User: What surface does this nanobody cover on its target, a putative bacterial colanic acid biosynthesis acetyltransferase?

Target: MLKLFGAKLGRHVHVYPAARIWAPWNLEVGNHVGIADGVTVYNMEKIRIGDYCVISQGAHLCGGSHDYNSENFQLIAAPIILEASVWVCAEAFIAPDVKIARGAVIGARSVVTRSLPDPWTVYAGMPARKIGERVKHER

Starting nanobody: QVQLQESGGGLVQPGGSLRLSCAASGDTSNINSVGWYRQSPGKQRELVATIFRGGPRVHVYSVKGRFTISRENAKNAWYLQMNSLKPEDTGVYYCHAESWRSPASWGQGTQVTVSS

Predicted complex (target, then binder):
Amino acid sequence: MLKLFGAKLGRHVHVYPAARIWAPWNLEVGNHVGIADGVTVYNMEKIRIGDYCVISQGAHLCGGSHDYNSENFQLIAAPIILEASVWVCAEAFIAPDVKIARGAVIGARSVVTRSLPDPWTVYAGMPARKIGERVKHER
Amino acid sequence: QVQLQESGGGLVQPGGSLRLSCAASGDTSNINSVGWYRQSPGKQRELVATIFRGGPRVHVYSVKGRFTISRENAKNAWYLQMNSLKPEDTGVYYCHAESWRSPASWGQGTQVTVSS
């Protein structure tokens, strides 16, 4: 309960007990979202998770980093936006300032360093690249 | 605590077909997705196809149109129908399950060999 204090949550949101949310007041989540055990939401800036997203075990939504090359080590933070129906597979890593289009799938252990604009597309790798297409539920 | 067992591999000629099966046991109620991966000699495992809870499917470009992943809920079983097989499809095929609460699970693998 307290780990989500201040978050904006839709209906039917399930955040599993071992998920870690650094700044709940910066978290917005739509309807029908699941956040599995071991997920880290490092939201120094706002992170928005659209309806029907799945964040699988061990995934890392990294909304901040430090500039180790600056003389004052300034924190670099920027938002992450997951559009509706995005599936972030196990242990995937999402960098700051990334927007992921509706219906995209991020393969297990992938590293996403840039926005992924193609909806209903499968991305994987380190760094993630387009490797296939997601087929919606068959009629 | 999900256990996976693959079956259906074998030797087949180019252009032939195989159907792989993945049977799950243990705590299957929390499975969110099941996928098939393959490993060619000297290479790392690579994704082939995934089916998610609720029905959506993924097939990577190299197998799109030839392979079809499916699920049979009553049996806690998933299938990979492989048509128009090519020598480059040769490898060990692994079933992989993701869950809300448990670490991802792998099966033992089943060998597929496509050769004249």

Expert: It covers a patch of strands and loops running from the target's Tyr16 and Asp37, past Trp87, to the C-terminal stretch around Arg134. Numbering is sequential along each chain, not by an antibody scheme. Every structure and binding effect here is computed, and none is measured.

User: What's the verdict on the binder replacement phenylalanine 52 to valine?

Expert: Unfavourable, with weaker predicted binding. In CDR2, Phe52 rests against the target's Trp87 and Val105. The variant has no reliable bound structure, but valine is probably too short to fill that hydrophobic space. The starting design remains the reference.

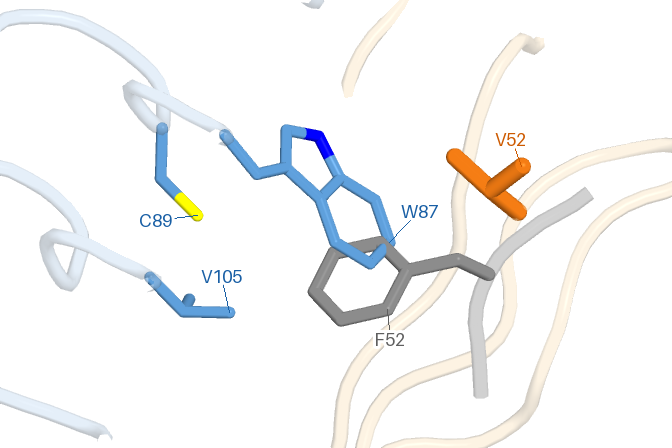
Phenylalanine 52 to valine near target Trp87, Cys89 and Val105, with the old side chain gray, the new one orange and target residues blue. Dashes in these pictures mark polar contacts in a single prediction; the description keeps to bonds found in a majority of the models.

User: What would you expect from phenylalanine 52 to tyrosine with serine 102 to aspartate?

Expert: Expect much weaker binding. Tyrosine brings a hydroxyl to a hydrophobic contact, while aspartate adds charge where CDR3's Ser102 only grazes target Gln57. The variant cannot be placed reliably, and either replacement could be responsible.

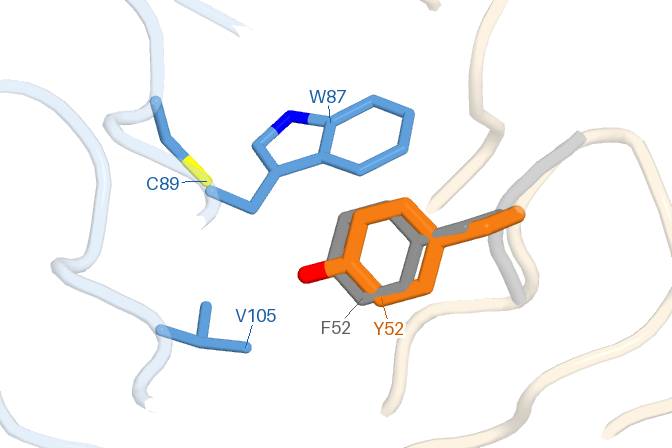
Phenylalanine 52 to tyrosine near target Trp87, Cys89 and Val105.

User: Is arginine 101 to tyrosine with proline 103 to isoleucine an upgrade or a downgrade?

Expert: A large predicted downgrade, with no dependable binding geometry. CDR3's Arg101 lies against target Tyr16 and Pro17 and forms a salt bridge with Asp37, which tyrosine cannot do. Pro103 hardly reaches target Gln57, but its ring may help shape the loop.

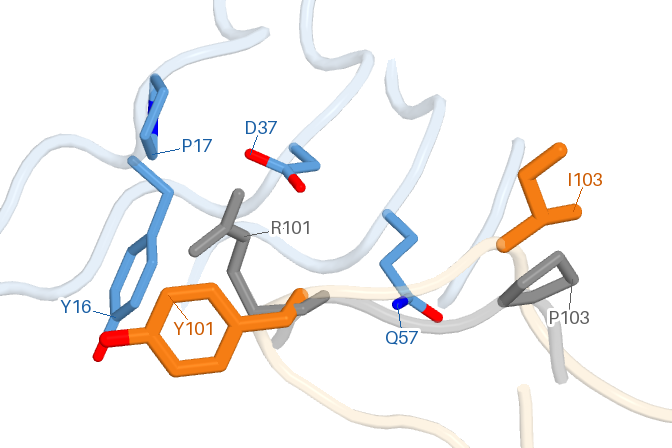
Arginine 101 to tyrosine and proline 103 to isoleucine near target Tyr16, Pro17, Asp37 and Gln57.

User: Any binding benefit from arginine 57 to lysine with arginine 101 to alanine?

Expert: None. The pair is a predicted liability, and its placement is uncertain. CDR2's Arg57 makes a backbone hydrogen bond with target Val135 and a salt bridge with Glu138. Lysine keeps that charge, whereas alanine at 101 cannot pair with target Asp37, which may matter more.

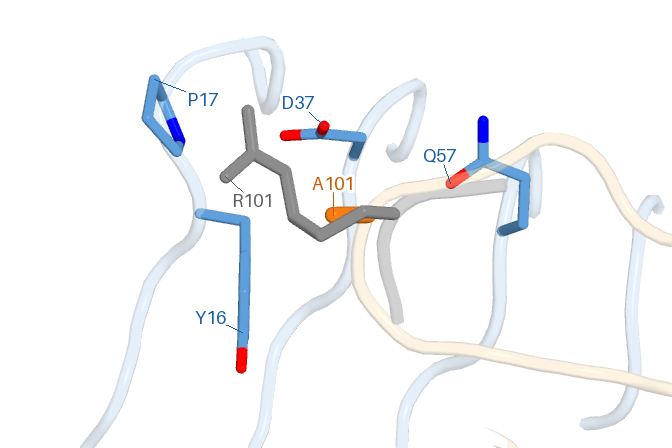
Arginine 101 to alanine near target Tyr16, Pro17, Asp37 and Gln57.

User: What's the verdict on proline 56 to serine with alanine 104 to glutamine?

Expert: Favourable: predicted binding improves greatly, and this variant becomes the reference. CDR2's Pro56 only skims the target, while serine hydrogen-bonds to target Arg134 and touches Lys136. CDR3's Ala104 has no steady partner, while glutamine reaches target Ala90 and hydrogen-bonds to Glu91. Binder His59 and Ser99 also gain backbone hydrogen bonds, to target Glu133 and Gln57 respectively. Both new polar side chains find partners, so either may contribute.

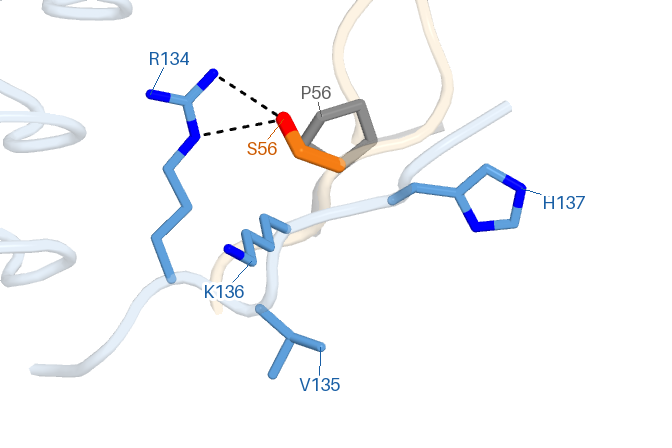
Proline 56 to serine near target Arg134, Val135, Lys136 and His137.

User: What would you expect from serine 56 to valine on that reference?

Expert: Expect far weaker binding. Valine has no hydroxyl to bond with target Arg134 and only brushes it, and binder His59 loses its backbone bond to target Glu133. This suggests serine helps seat the neighbouring backbone too.

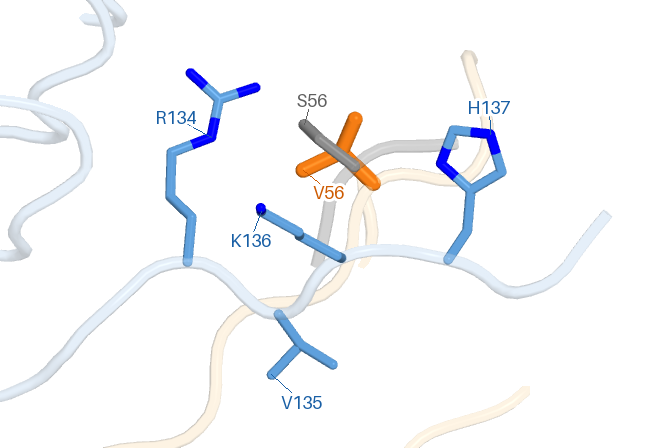
Serine 56 to valine near target Arg134, Val135, Lys136 and His137.

User: Is asparagine 32 to serine with glutamate 98 to serine an upgrade or a downgrade?

Expert: A steep downgrade in the predictions. In CDR1, serine keeps Asn32's contact with target Trp87. In CDR3, Glu98 hydrogen-bonds to the target's Ser56 and Ala90 backbone and touches Cys89, but the shorter serine scarcely reaches Ala90. Binder Gln104 also loses its Ala90 contact. Position 98 is the likelier cause, though it isn't tested alone.

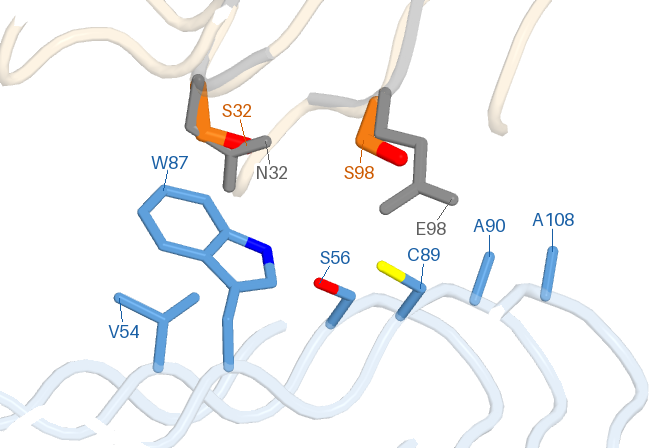
Glutamate 98 to serine and asparagine 32 to serine near target Ser56, Trp87, Cys89 and Ala90.

User: Any benefit from phenylalanine 52 to tyrosine with valine 58 to leucine?

Expert: None; predicted binding drops sharply, with no trustworthy complex. CDR2's Val58 nestles against target Val105, Val122 and Arg134. Leucine may crowd that space, or tyrosine's hydroxyl may be poorly accommodated next to target Trp87.

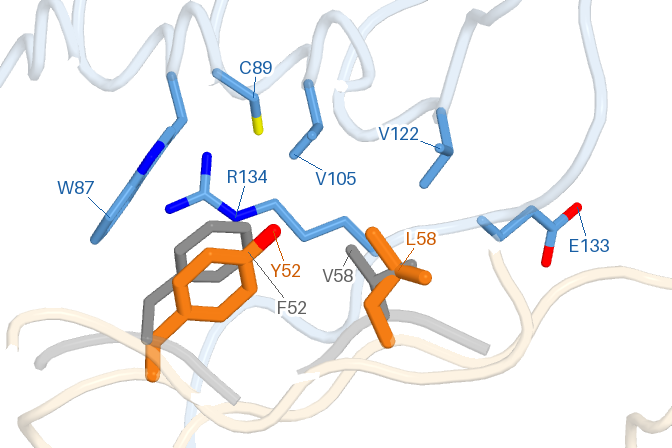
Valine 58 to leucine and phenylalanine 52 to tyrosine near target Trp87, Val105, Val122 and Arg134.

User: What's the verdict on arginine 101 to leucine?

Expert: Strongly unfavourable in the predictions, with no settled placement. Leucine could offer hydrophobic contact to target Tyr16 and Pro17, but no salt bridge to Asp37. Since tyrosine and alanine here also appear in weaker variants, arginine's charge and reach probably matter.

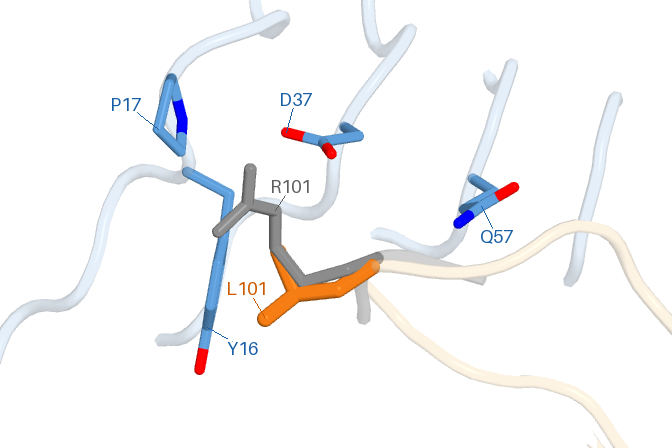
Arginine 101 to leucine, overlaid on the earlier design's pose, near target Tyr16, Pro17, Asp37 and Gln57.

User: What would you expect from valine 58 to tyrosine with glutamate 98 to isoleucine?

Expert: Expect much weaker binding, with the geometry unresolved. Tyrosine is bulky for the space beside target Val105 and Val122, and isoleucine cannot make glutamate's hydrogen bonds to target Ser56 and Ala90. Either could account for the loss.

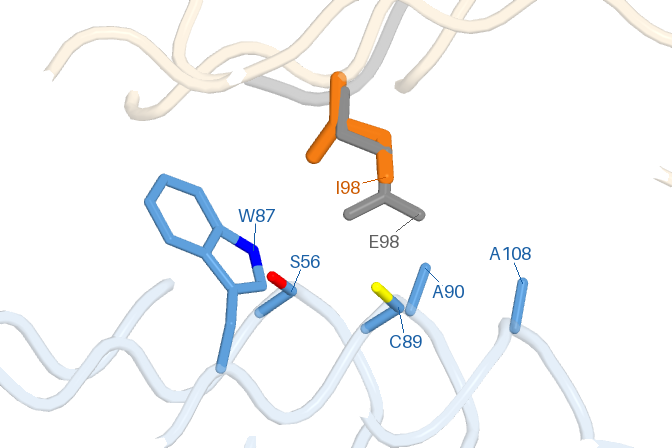
Glutamate 98 to isoleucine, overlaid on the earlier design's pose, near target Ser56, Cys89 and Ala90.

User: Is valine 58 to arginine with tryptophan 100 to methionine an upgrade or a downgrade?

Expert: A major predicted downgrade, without a reliable complex. CDR3's Trp100 spreads over target Tyr16, Gly34, Ala36 and Val54, and its backbone bonds to Asp37 and Gln57. Methionine lacks that broad, flat ring, while arginine brings charge to a largely hydrophobic spot. Their effects can't be separated.

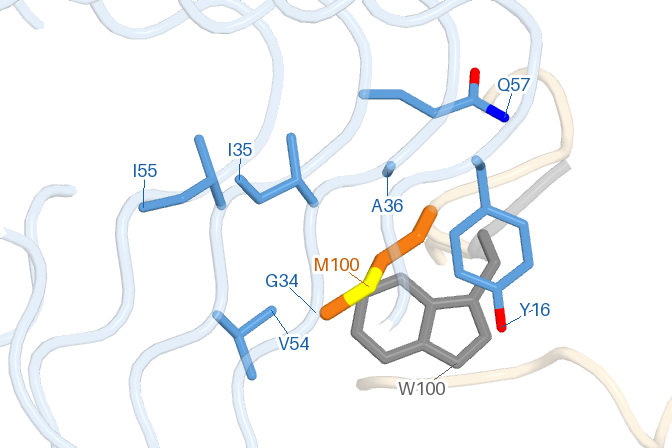
Tryptophan 100 to methionine, overlaid on the earlier design's pose, near target Tyr16, Gly34, Ala36 and Val54.

User: Any benefit from histidine 59 to arginine?

Expert: Yes, a predicted benefit, making this the reference. Arginine keeps this CDR2 position's backbone bond to target Glu133, and adds contact with Val135 and a salt bridge to Glu138. Its length and charge plausibly outweigh the losses: binder Val58 against target Arg134, binder Val60 against target Ile131, and binder Lys64's salt bridge to target Glu133.

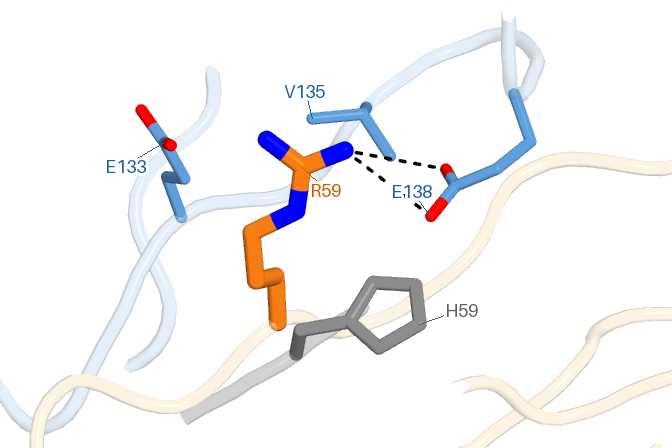
Histidine 59 to arginine near target Glu133, Val135 and Glu138.

User: What's the verdict on asparagine 32 to isoleucine with arginine 53 to isoleucine?

Expert: Favourable: modelled binding improves, and the reference takes both. Ile32 keeps the contact with target Trp87, a suitable hydrophobic partner, and adds target Ser56. Position 53 in CDR2 only grazes Trp87 either way. Binder Arg101 gains packing against target Asp37, while binder Ser99 and Ser102 lose backbone bonds to target Gln57. The contacts don't establish which replacement helps.

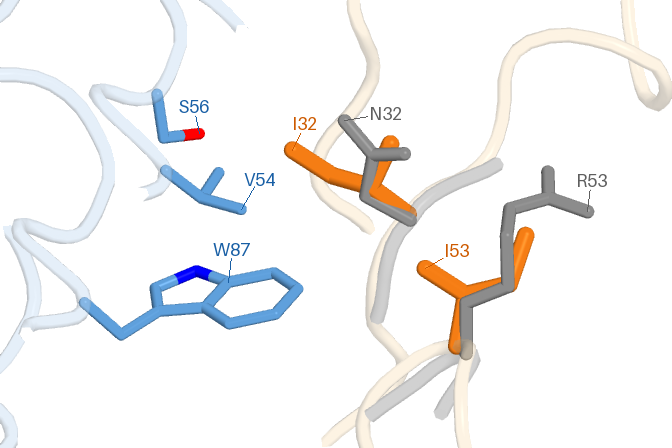
Asparagine 32 to isoleucine and arginine 53 to isoleucine near target Val54, Ser56 and Trp87.

User: What would you expect from serine 56 to proline with arginine 57 to glycine?

Expert: Expect weaker binding. Proline touches target Arg134 but, like valine, loses the hydrogen bond. Glycine keeps the backbone bond to target Val135, though it may loosen the loop. Binder Val58 loses target Val105, while framework Leu47 gains target Ile131. The missing hydroxyl is a plausible contributor.

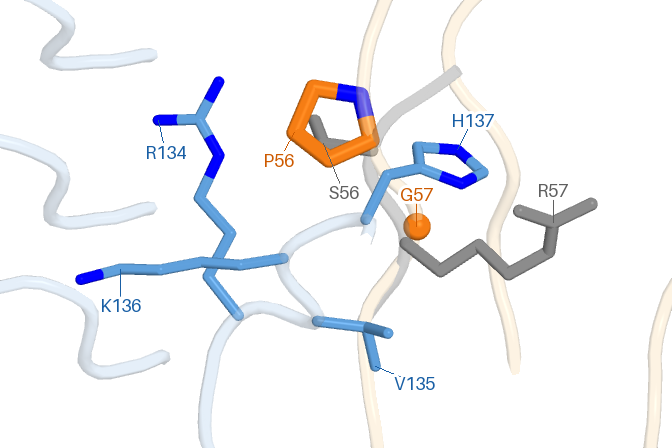
Arginine 57 to glycine and serine 56 to proline near target Arg134, Val135, Lys136 and His137.

User: Is isoleucine 32 to valine with valine 58 to lysine an upgrade or a downgrade?

Expert: A large predicted downgrade, with no convincing placement. Valine shortens the side chain meeting target Ser56 and Trp87, and lysine puts charge against target Val105 and Val122. Lysine seems the harsher change, but neither is isolated.

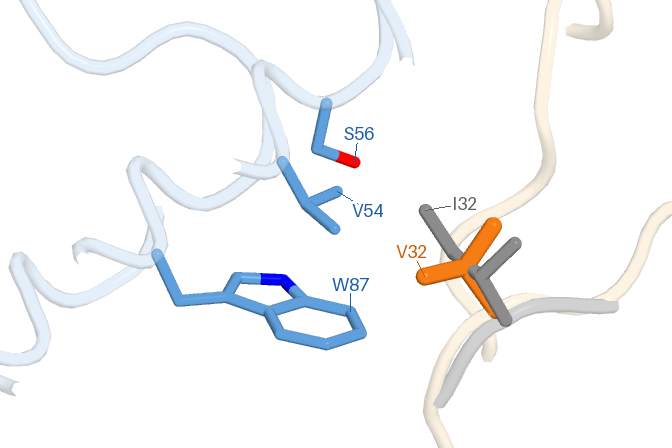
Isoleucine 32 to valine, overlaid on the earlier design's pose, near target Val54, Ser56 and Trp87.

User: Which design comes out best?

Expert: The one carrying Ile32, Ile53, Ser56, Arg59 and Gln104. It has a confidently modelled interface and far better predicted binding than the start.

Its sequence: QVQLQESGGGLVQPGGSLRLSCAASGDTSNIISVGWYRQSPGKQRELVATIFIGGSRVRVYSVKGRFTISRENAKNAWYLQMNSLKPEDTGVYYCHAESWRSPQSWGQGTQVTVSS

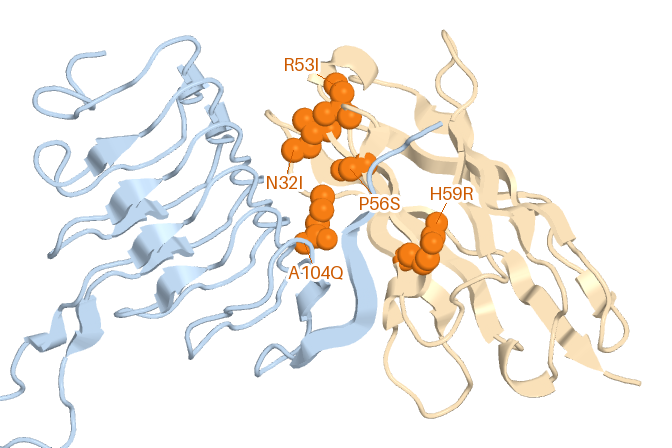
The whole final complex, with the target pale blue, the binder pale orange and side chains that differ from the start as orange spheres.

User: What does this target want from a binder?

Expert: Along its C-terminal stretch, the predictions favor backbone pairing, with binder Arg57, Arg59 and Tyr61 meeting target Val135, Glu133 and Ile131 respectively. They also favor a small hydrogen-bonding serine at 56 for target Arg134. Arg59 keeps its Val135 contact in the best design, though its salt bridge to Glu138 doesn't persist.

Across target Trp87, Val105 and Val122, they favor hydrophobic side chains: binder Ile32, Phe52 and a compact Val58. In CDR3, they favor Glu98 and Gln104 for hydrogen bonds around target Ala90, Trp100's broad ring near target Tyr16, and Arg101's positive charge for target Asp37.

The clearest things to avoid are valine at 52 or 56 and leucine at 101. Paired replacements also argue, less directly, against tyrosine at 52, larger or charged residues at 58, and giving up Glu98 or Trp100.